# Computed substitutions in a three-helix-spanning minibinder interface against bacterial uS11

The target is the bacterial small ribosomal subunit protein uS11.

Target sequence: MAKVRGTIRKKKIKKRVSSAVAKIKATFNNTIITIIDDNGEVLTWASGGTVGYSGSKKSTPFASQMAAENCVKVLTDMGVKSMEINYAGPGPGREPAIKVFQNSDIRVTGIKDETPTPYNGCKLKKRKRA

Starting binder sequence: DKKEQIKRLKRNIRSLVSIFGGKIQDPDELEVYYELLKSAIDRYIDAFDSPQVKRDLRRILRKLKKLKKSGDFDEFKKYAKKLRDLIERQ

Modelled complex:
Amino acid sequence: MAKVRGTIRKKKIKKRVSSAVAKIKATFNNTIITIIDDNGEVLTWASGGTVGYSGSKKSTPFASQMAAENCVKVLTDMGVKSMEINYAGPGPGREPAIKVFQNSDIRVTGIKDETPTPYNGCKLKKRKRA
Amino acid sequence: DKKEQIKRLKRNIRSLVSIFGGKIQDPDELEVYYELLKSAIDRYIDAFDSPQVKRDLRRILRKLKKLKKSGDFDEFKKYAKKLRDLIERQ
Repeated sequence: MAKVRGTIRKKKIKKRVSSAVAKIKATFNNTIITIIDDNGEVLTWASGGTVGYSGSKKSTPFASQMAAENCVKVLTDMGVKSMEINYAGPGPGREPAIKVFQNSDIRVTGIKDETPTPYNGCKLKKRKRA
Repeated sequence: DKKEQIKRLKRNIRSLVSIFGGKIQDPDELEVYYELLKSAIDRYIDAFDSPQVKRDLRRILRKLKKLKKSGDFDEFKKYAKKLRDLIERQ
């Protein structure tokens, strides 16, 4: 029994999370990364904007890399050992973000395309203006 | 258990408003914020017994969707806080 939890160091670890999901939304204008735990609770997020870029530079590979690196730091601080990556969108920051997670110490257990099924875009203009 | 589900929803919405609330800079970030709020509500809305609470939650979500589309960041922040406050009262 007898473990390290809360009795040895009292380190004030804010939250311990063993696994997480990274949701990457890569548009042509920005790359947005959200980290979610197994319960669906958001742990952190980062984007091309939060790392200091503006305009079209928010979607660049470098901005995406920096955003992902910030997320890796938070995941590591929380003790995350494994993660899944769910991505959506065609933006150029998608692959750079995925590579940062893959090259980290966190084990990537799956990568999934969650691009939303095209919503009947033509149909939504036909609804009555009621 | 419904009590535990509502407790989880409170934590999730509290975290979303805290983490996103003052940092949104463009429409794509606002879209992500809205989608996460909606997903959290949709996941747990059946845990509420009160039909009125469910209607109020849905009404606020519809308003948030409109504000997201119009790009009205300040009003969106206001209604996201209303959503949090409604849930916290439960």

Every structure and every binding effect described here was computed, not measured in a laboratory.

## 1. Positions 16 and 29

Leucine 16 to isoleucine and glutamate 29 to phenylalanine, made together in the starting design, are predicted to bind worse. In helix 1, Leu16 had packed against the target's Val42, which Ile16 hardly reached. In helix 2, Glu29 had hydrogen-bonded to the target's Asn30 and Ser47 while lying against Ile32, Trp45 and Ser47. Phe29 kept the packing but lost both hydrogen bonds, probably because its side chain has no polar group. The pair does not separate the two effects. The starting design remained the working design.

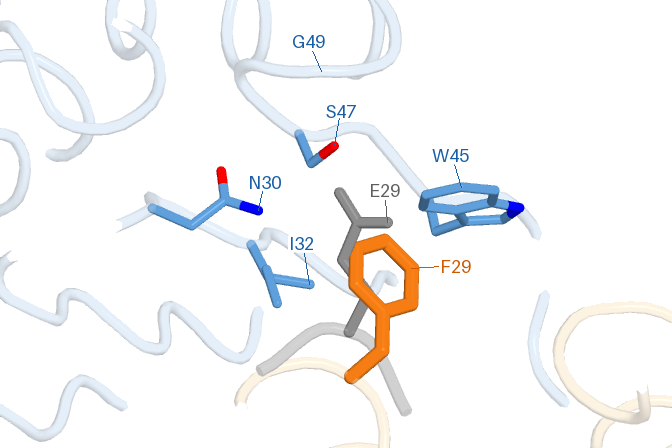
Glutamate 29 to phenylalanine, with the old side chain in gray, the new one in orange and the target's Asn30, Ile32, Trp45, Ser47 and Gly49 in blue. In every panel, a dashed line is a polar contact in that particular model; the description keeps to bonds found in a majority of the models.

## 2. Position 25

With glutamine 25 to isoleucine, predicted binding was essentially unchanged, and the substitution was not carried forward. Gln25 sits in the loop between helices 1 and 2, where its side chain had hydrogen-bonded to the backbone of the target's Gly49 and packed against that residue. Ile25 kept only the packing. The hydrogen bond therefore seems to have contributed little to the prediction.

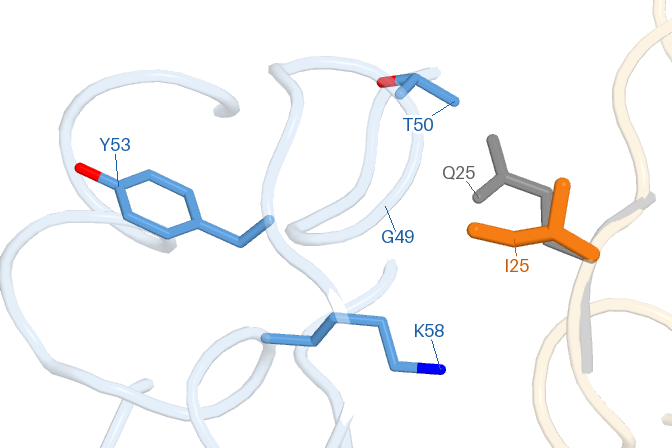
Glutamine 25 to isoleucine, beside the target's Gly49, Thr50, Tyr53 and Lys58.

## 3. Positions 20 and 35

Phenylalanine 20 to tyrosine, combined with glutamate 35 to glutamine, gave weaker predicted binding. Tyr20, in helix 1, still lay against the target's Trp45 and added a hydrogen bond to Thr34, so its contacts do not account for the loss. Glu35, in helix 2, had only grazed the target's Lys25, and Gln35 made no lasting contact. Giving up a negative charge near that lysine may have contributed, but the two substitutions were not tested apart. The working design stayed as it was.

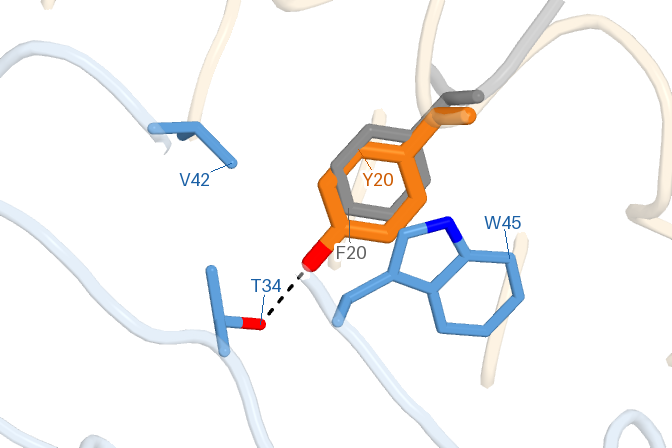
Phenylalanine 20 to tyrosine, with the target's Thr34, Val42 and Trp45.

## 4. Positions 24 and 26

The next variant changed two loop residues, isoleucine 24 to alanine and aspartate 26 to asparagine, and is predicted to bind more weakly than the working design, which was retained. Ala24 still touched the target's Trp45. Asp26 had formed a hydrogen bond to the target's Asn30 and a salt bridge with Lys58; Asn26 instead hydrogen-bonded to Lys58 and packed against it. Nearby, the binder's Asp28 shifted from the target's Thr27 to Asn30 and Ile32. A likely factor is that neutral asparagine cannot form the salt bridge, although the smaller alanine may also have mattered.

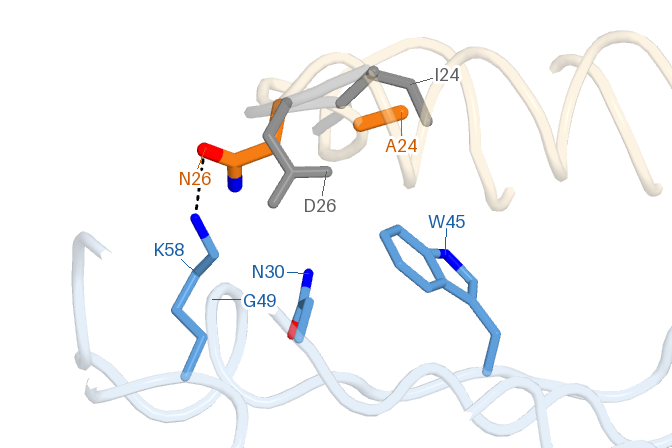
Isoleucine 24 to alanine and aspartate 26 to asparagine, near the target's Asn30, Trp45, Gly49 and Lys58.

## 5. Position 32

Valine 32 to asparagine brought a large predicted loss of binding, and the working design was kept. In helix 2, Val32 had packed against the target's Lys25 and Ile32. Asn32 kept its contact with Ile32 and gained a hydrogen bond to Thr34, but lost the packing on Lys25. In helix 1, Ser15 also lost its hydrogen bond to the target's Glu41. The likeliest reading is that a polar amide is a poor substitute for a nonpolar side chain beside Ile32.

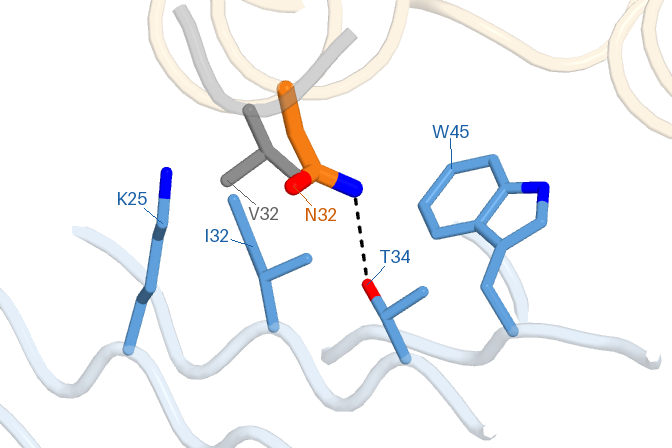
Valine 32 to asparagine, with the target's Lys25, Ile32, Thr34 and Trp45.

## 6. Positions 29 and 35

Glutamate 29 to alanine and glutamate 35 to arginine, introduced together in helix 2, are predicted to bind far worse than the working design, which did not change. The model gave neither new side chain a reliable position, so their contacts cannot be compared with the old ones. Glu29 had hydrogen-bonded to the target's Asn30 and Ser47, and Glu35 had lightly touched Lys25. The loss would be consistent with removing negative charge from a site near a lysine, but the share of each substitution is unknown.

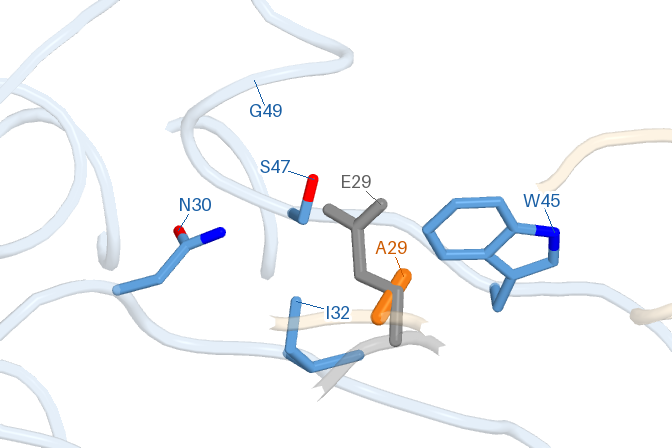
Glutamate 29 to alanine, with the target's Asn30, Ile32, Trp45, Ser47 and Gly49.

## 7. Positions 19 and 80

Isoleucine 19 to leucine, paired with alanine 80 to serine, is predicted to bind better, and the pair became the new working design. In helix 1, Ile19 had packed against the target's Val42, Leu43, Thr44 and Trp45. Leu19 packed against Val42 and Thr44, and its backbone kept the hydrogen bond to Trp45. Position 80, in helix 4, touched the target neither before nor after. The contacts do not explain the gain. Leucine's different branching may suit the surface better, but serine's part was not isolated.

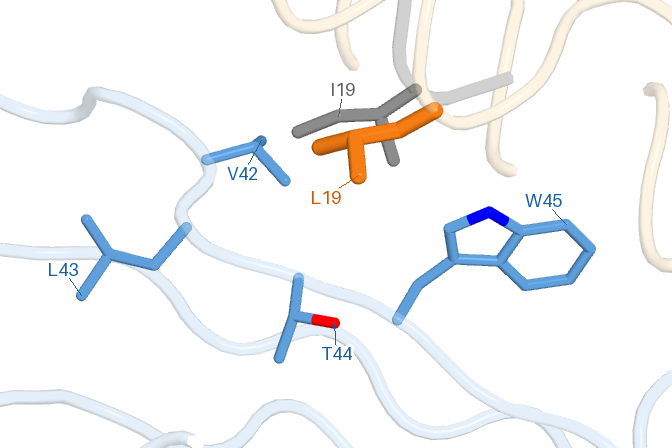
Isoleucine 19 to leucine, facing the target's Val42, Leu43, Thr44 and Trp45.

## 8. Position 20

Tested alone, phenylalanine 20 to tryptophan reduced predicted binding, and the working design was retained. Trp20 still packed against the target's Trp45, while the binder's Arg8 gained a contact with the target's Asn39. No listed contact was lost, so the contacts leave the result unexplained; the greater bulk of tryptophan is one possible cause.

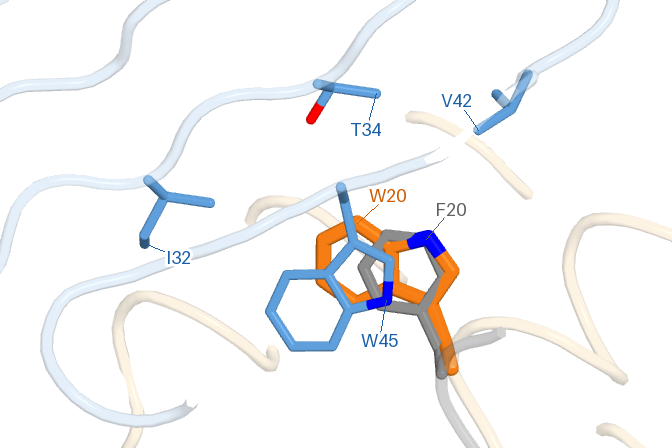
Phenylalanine 20 to tryptophan, with the target's Ile32, Thr34, Val42 and Trp45.

## 9. Position 26

Aspartate 26 to asparagine, this time on its own, is predicted to bind much more weakly than the working design, which was left unaltered. Asn26 still packed against the target's Lys58, but the salt bridge to that lysine and the hydrogen bond to Asn30 were gone. The neighboring Gln25 also lost its contacts with Gly49, and Asp28 its packing on Thr27. Loss of the negative charge opposite Lys58 is the simplest explanation.

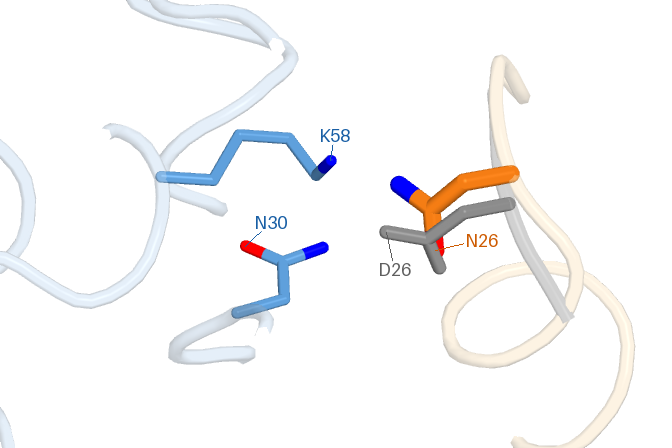
Aspartate 26 to asparagine, beside the target's Asn30 and Lys58.

## 10. Positions 19 and 44

For leucine 19 to tyrosine with tyrosine 44 to threonine, the prediction was a large loss of binding, and neither substitution was kept. Tyr19 packed against the target's Val42, Leu43 and Trp45, added a side-chain hydrogen bond to the backbone of Leu43 and kept its own backbone hydrogen bond to Trp45. Tyr44, in helix 2, had barely met the target's Asn39, and Thr44 did not meet the target at all. Gln25 lost its contacts with Gly49. Tyrosine's larger, polar side chain may fit poorly at position 19, despite its added contacts.

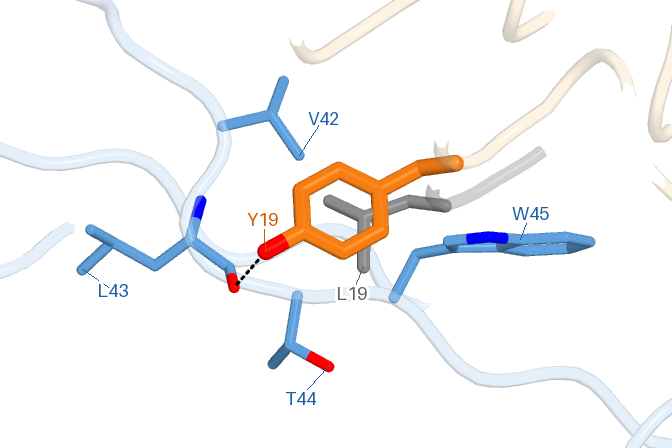
Leucine 19 to tyrosine, with the target's Val42, Leu43, Thr44 and Trp45.

## 11. Position 20

Phenylalanine 20 to aspartate, a single substitution, is predicted to bind far worse, so the working design was unchanged. Phe20 had packed against the target's Trp45, whereas Asp20 only skimmed it. Leu19 moved onto Trp45 and lost Val42, while the binder's Lys23 and Arg43 gained contacts with the target's Thr50 and the backbone of Gly40. These gains did not compensate, probably because a small, charged side chain is a poor partner for a large aromatic one.

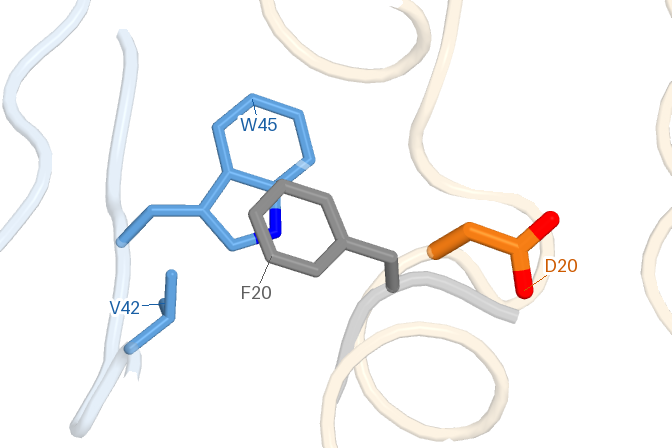
Phenylalanine 20 to aspartate, with the target's Val42 and Trp45.

## 12. Positions 26 and 36

Aspartate 26 to glutamate and leucine 36 to glutamate, tried together, sharply reduced predicted binding; the working design stood. Glu26 preserved the salt bridge with the target's Lys58 but lost the hydrogen bond to Asn30, which Asp28 now contacted instead. In helix 2, Leu36 had packed against the target's Thr34 and Val42; Glu36 exchanged that for a salt bridge with the target's Lys23. Replacing a nonpolar side chain with a charged one beside Val42 may have been costly, but the combination leaves the cause open.

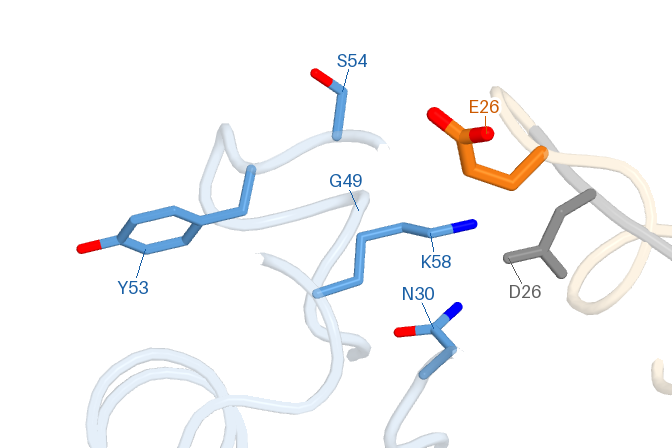
Aspartate 26 to glutamate, with the target's Asn30, Gly49, Tyr53, Ser54 and Lys58.

## 13. Positions 15 and 28

Serine 15 to aspartate plus aspartate 28 to threonine is predicted to bind far worse than the working design, which was kept. Ser15, in helix 1, had only brushed the target's Glu41 and Val42, and Asp15 made no stable contact. At the start of helix 2, Thr28 retained the hydrogen bond to the target's Thr27 but packed against Ile32 instead of Thr27. Repulsion between Asp15 and Glu41, both negatively charged, is a plausible contributor, though the pair cannot confirm it.

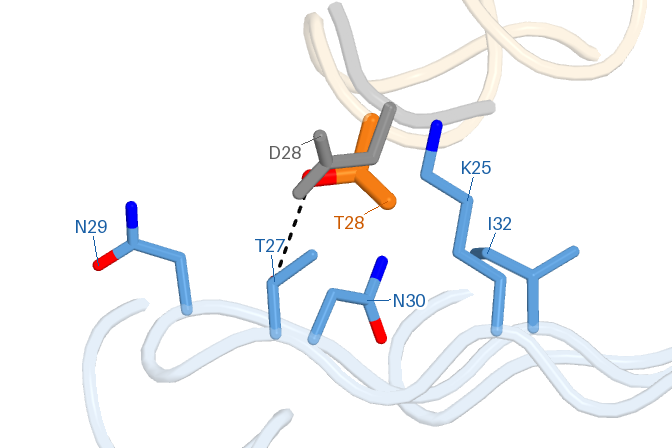
Aspartate 28 to threonine, with the target's Lys25, Thr27, Asn29, Asn30 and Ile32.

## 14. Position 40

Alanine 40 to glutamine, made alone, improved predicted binding and was carried forward as the new working design. Ala40, in helix 2, had not contacted the target. The side chain of Gln40 hydrogen-bonded to the backbone of the target's Gly40. In helix 1, Asn12 gained a hydrogen bond to the backbone of Asn39 and Ser15 packed against Glu41, while Leu36 lost its contact with Val42. The gain probably reflects a longer, polar side chain reaching backbone that alanine could not.

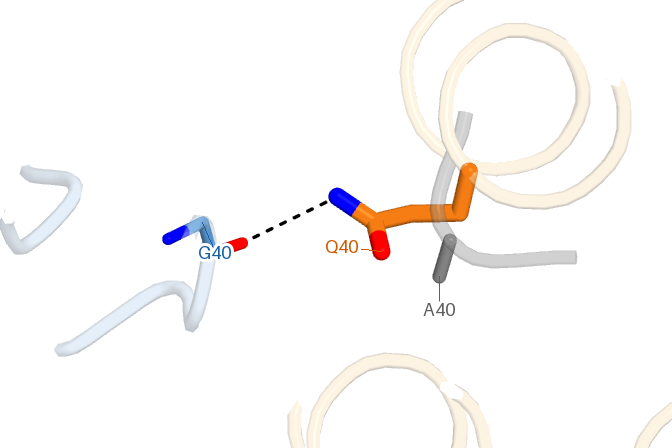
Alanine 40 to glutamine, beside the target's Gly40.

## 15. Positions 39 and 54

Serine 39 to glutamate and lysine 54 to arginine left predicted binding about the same, and the working design was not replaced. In helix 2, Ser39 had been free of the target, whereas Glu39 formed a salt bridge with the target's Lys23. Position 54, in helix 3, made no contact with either residue. The added charge pair seems to have been worth little in the prediction.

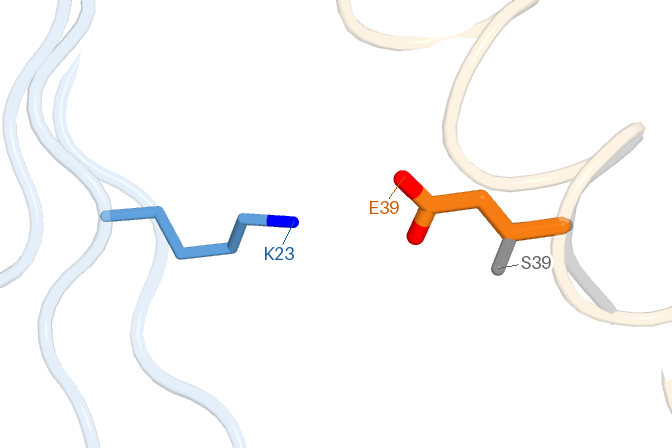
Serine 39 to glutamate, near the target's Lys23.

## 16. Positions 24 and 33

Isoleucine 24 to valine and tyrosine 33 to phenylalanine produced no clear change in predicted binding, and the working design was retained. Val24 packed against the target's Trp45 as Ile24 had, and position 33, in helix 2, remained away from the target. Gln25 lost its packing on Gly49. The similar nonpolar character of valine and isoleucine probably explains the small effect at position 24.

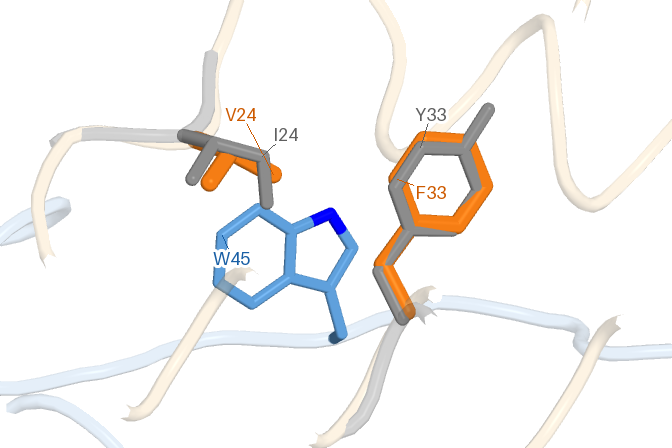
Isoleucine 24 to valine and tyrosine 33 to phenylalanine, with the target's Trp45.

## 17. Positions 5 and 68

Glutamine 5 to arginine in helix 1 and lysine 68 to methionine in helix 3 also left predicted binding much as it was, and neither was adopted. Both positions lacked target contacts before and after. Elsewhere, the binder's Glu31 gained a salt bridge with the target's Lys25, with no clear benefit. The result fits two sites that lie away from the interface.

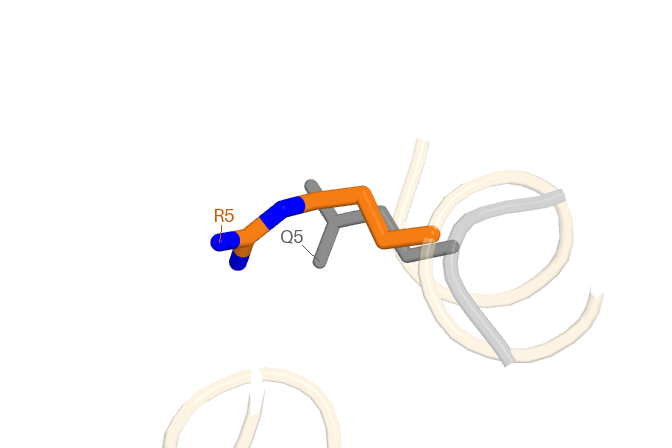
Glutamine 5 to arginine, with no target residue close enough to be drawn.

## The final design

The best design overall was the alanine 40 to glutamine variant, which also carried leucine 19 and serine 80. It is predicted to bind far better than the starting design.

Final binder sequence: DKKEQIKRLKRNIRSLVSLFGGKIQDPDELEVYYELLKSQIDRYIDAFDSPQVKRDLRRILRKLKKLKKSGDFDEFKKYSKKLRDLIERQ

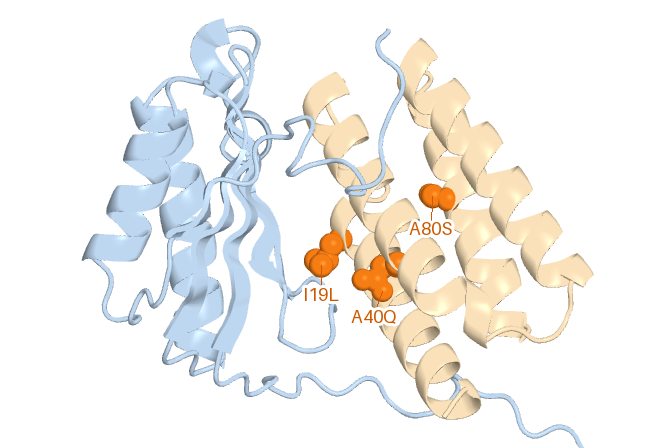
The whole final complex, with the target in pale blue, the binder in pale orange and the side chains that differ from the start as orange spheres.

## What uS11 wants from a binder

The predictions favor a nonpolar strip along the target's Val42, Trp45 and Ile32. Phenylalanine is the preferred residue at position 20: tryptophan and aspartate each did worse alone, as did tyrosine in a pair. Position 32 favors valine over asparagine. Leucine looks best at position 19, although both comparisons there included a second substitution. Position 24 appears to accept valine as well as isoleucine.

Around that strip, the predictions favor well-placed polar groups. Aspartate 26, which reaches both Asn30 and Lys58, should be kept; asparagine alone was much worse, and glutamate fared badly alongside another change. Glutamate 29 is also worth keeping, with the caution that both of its replacements were tested in pairs. Glutamine 40 is supported by a single substitution and serves the exposed backbone of Gly40.

Best avoided are polar or charged replacements at positions 20 and 32, and probably added negative charge near Glu41. An extra contact is not a gain in itself: new hydrogen bonds or salt bridges often accompanied unchanged or weaker predicted binding.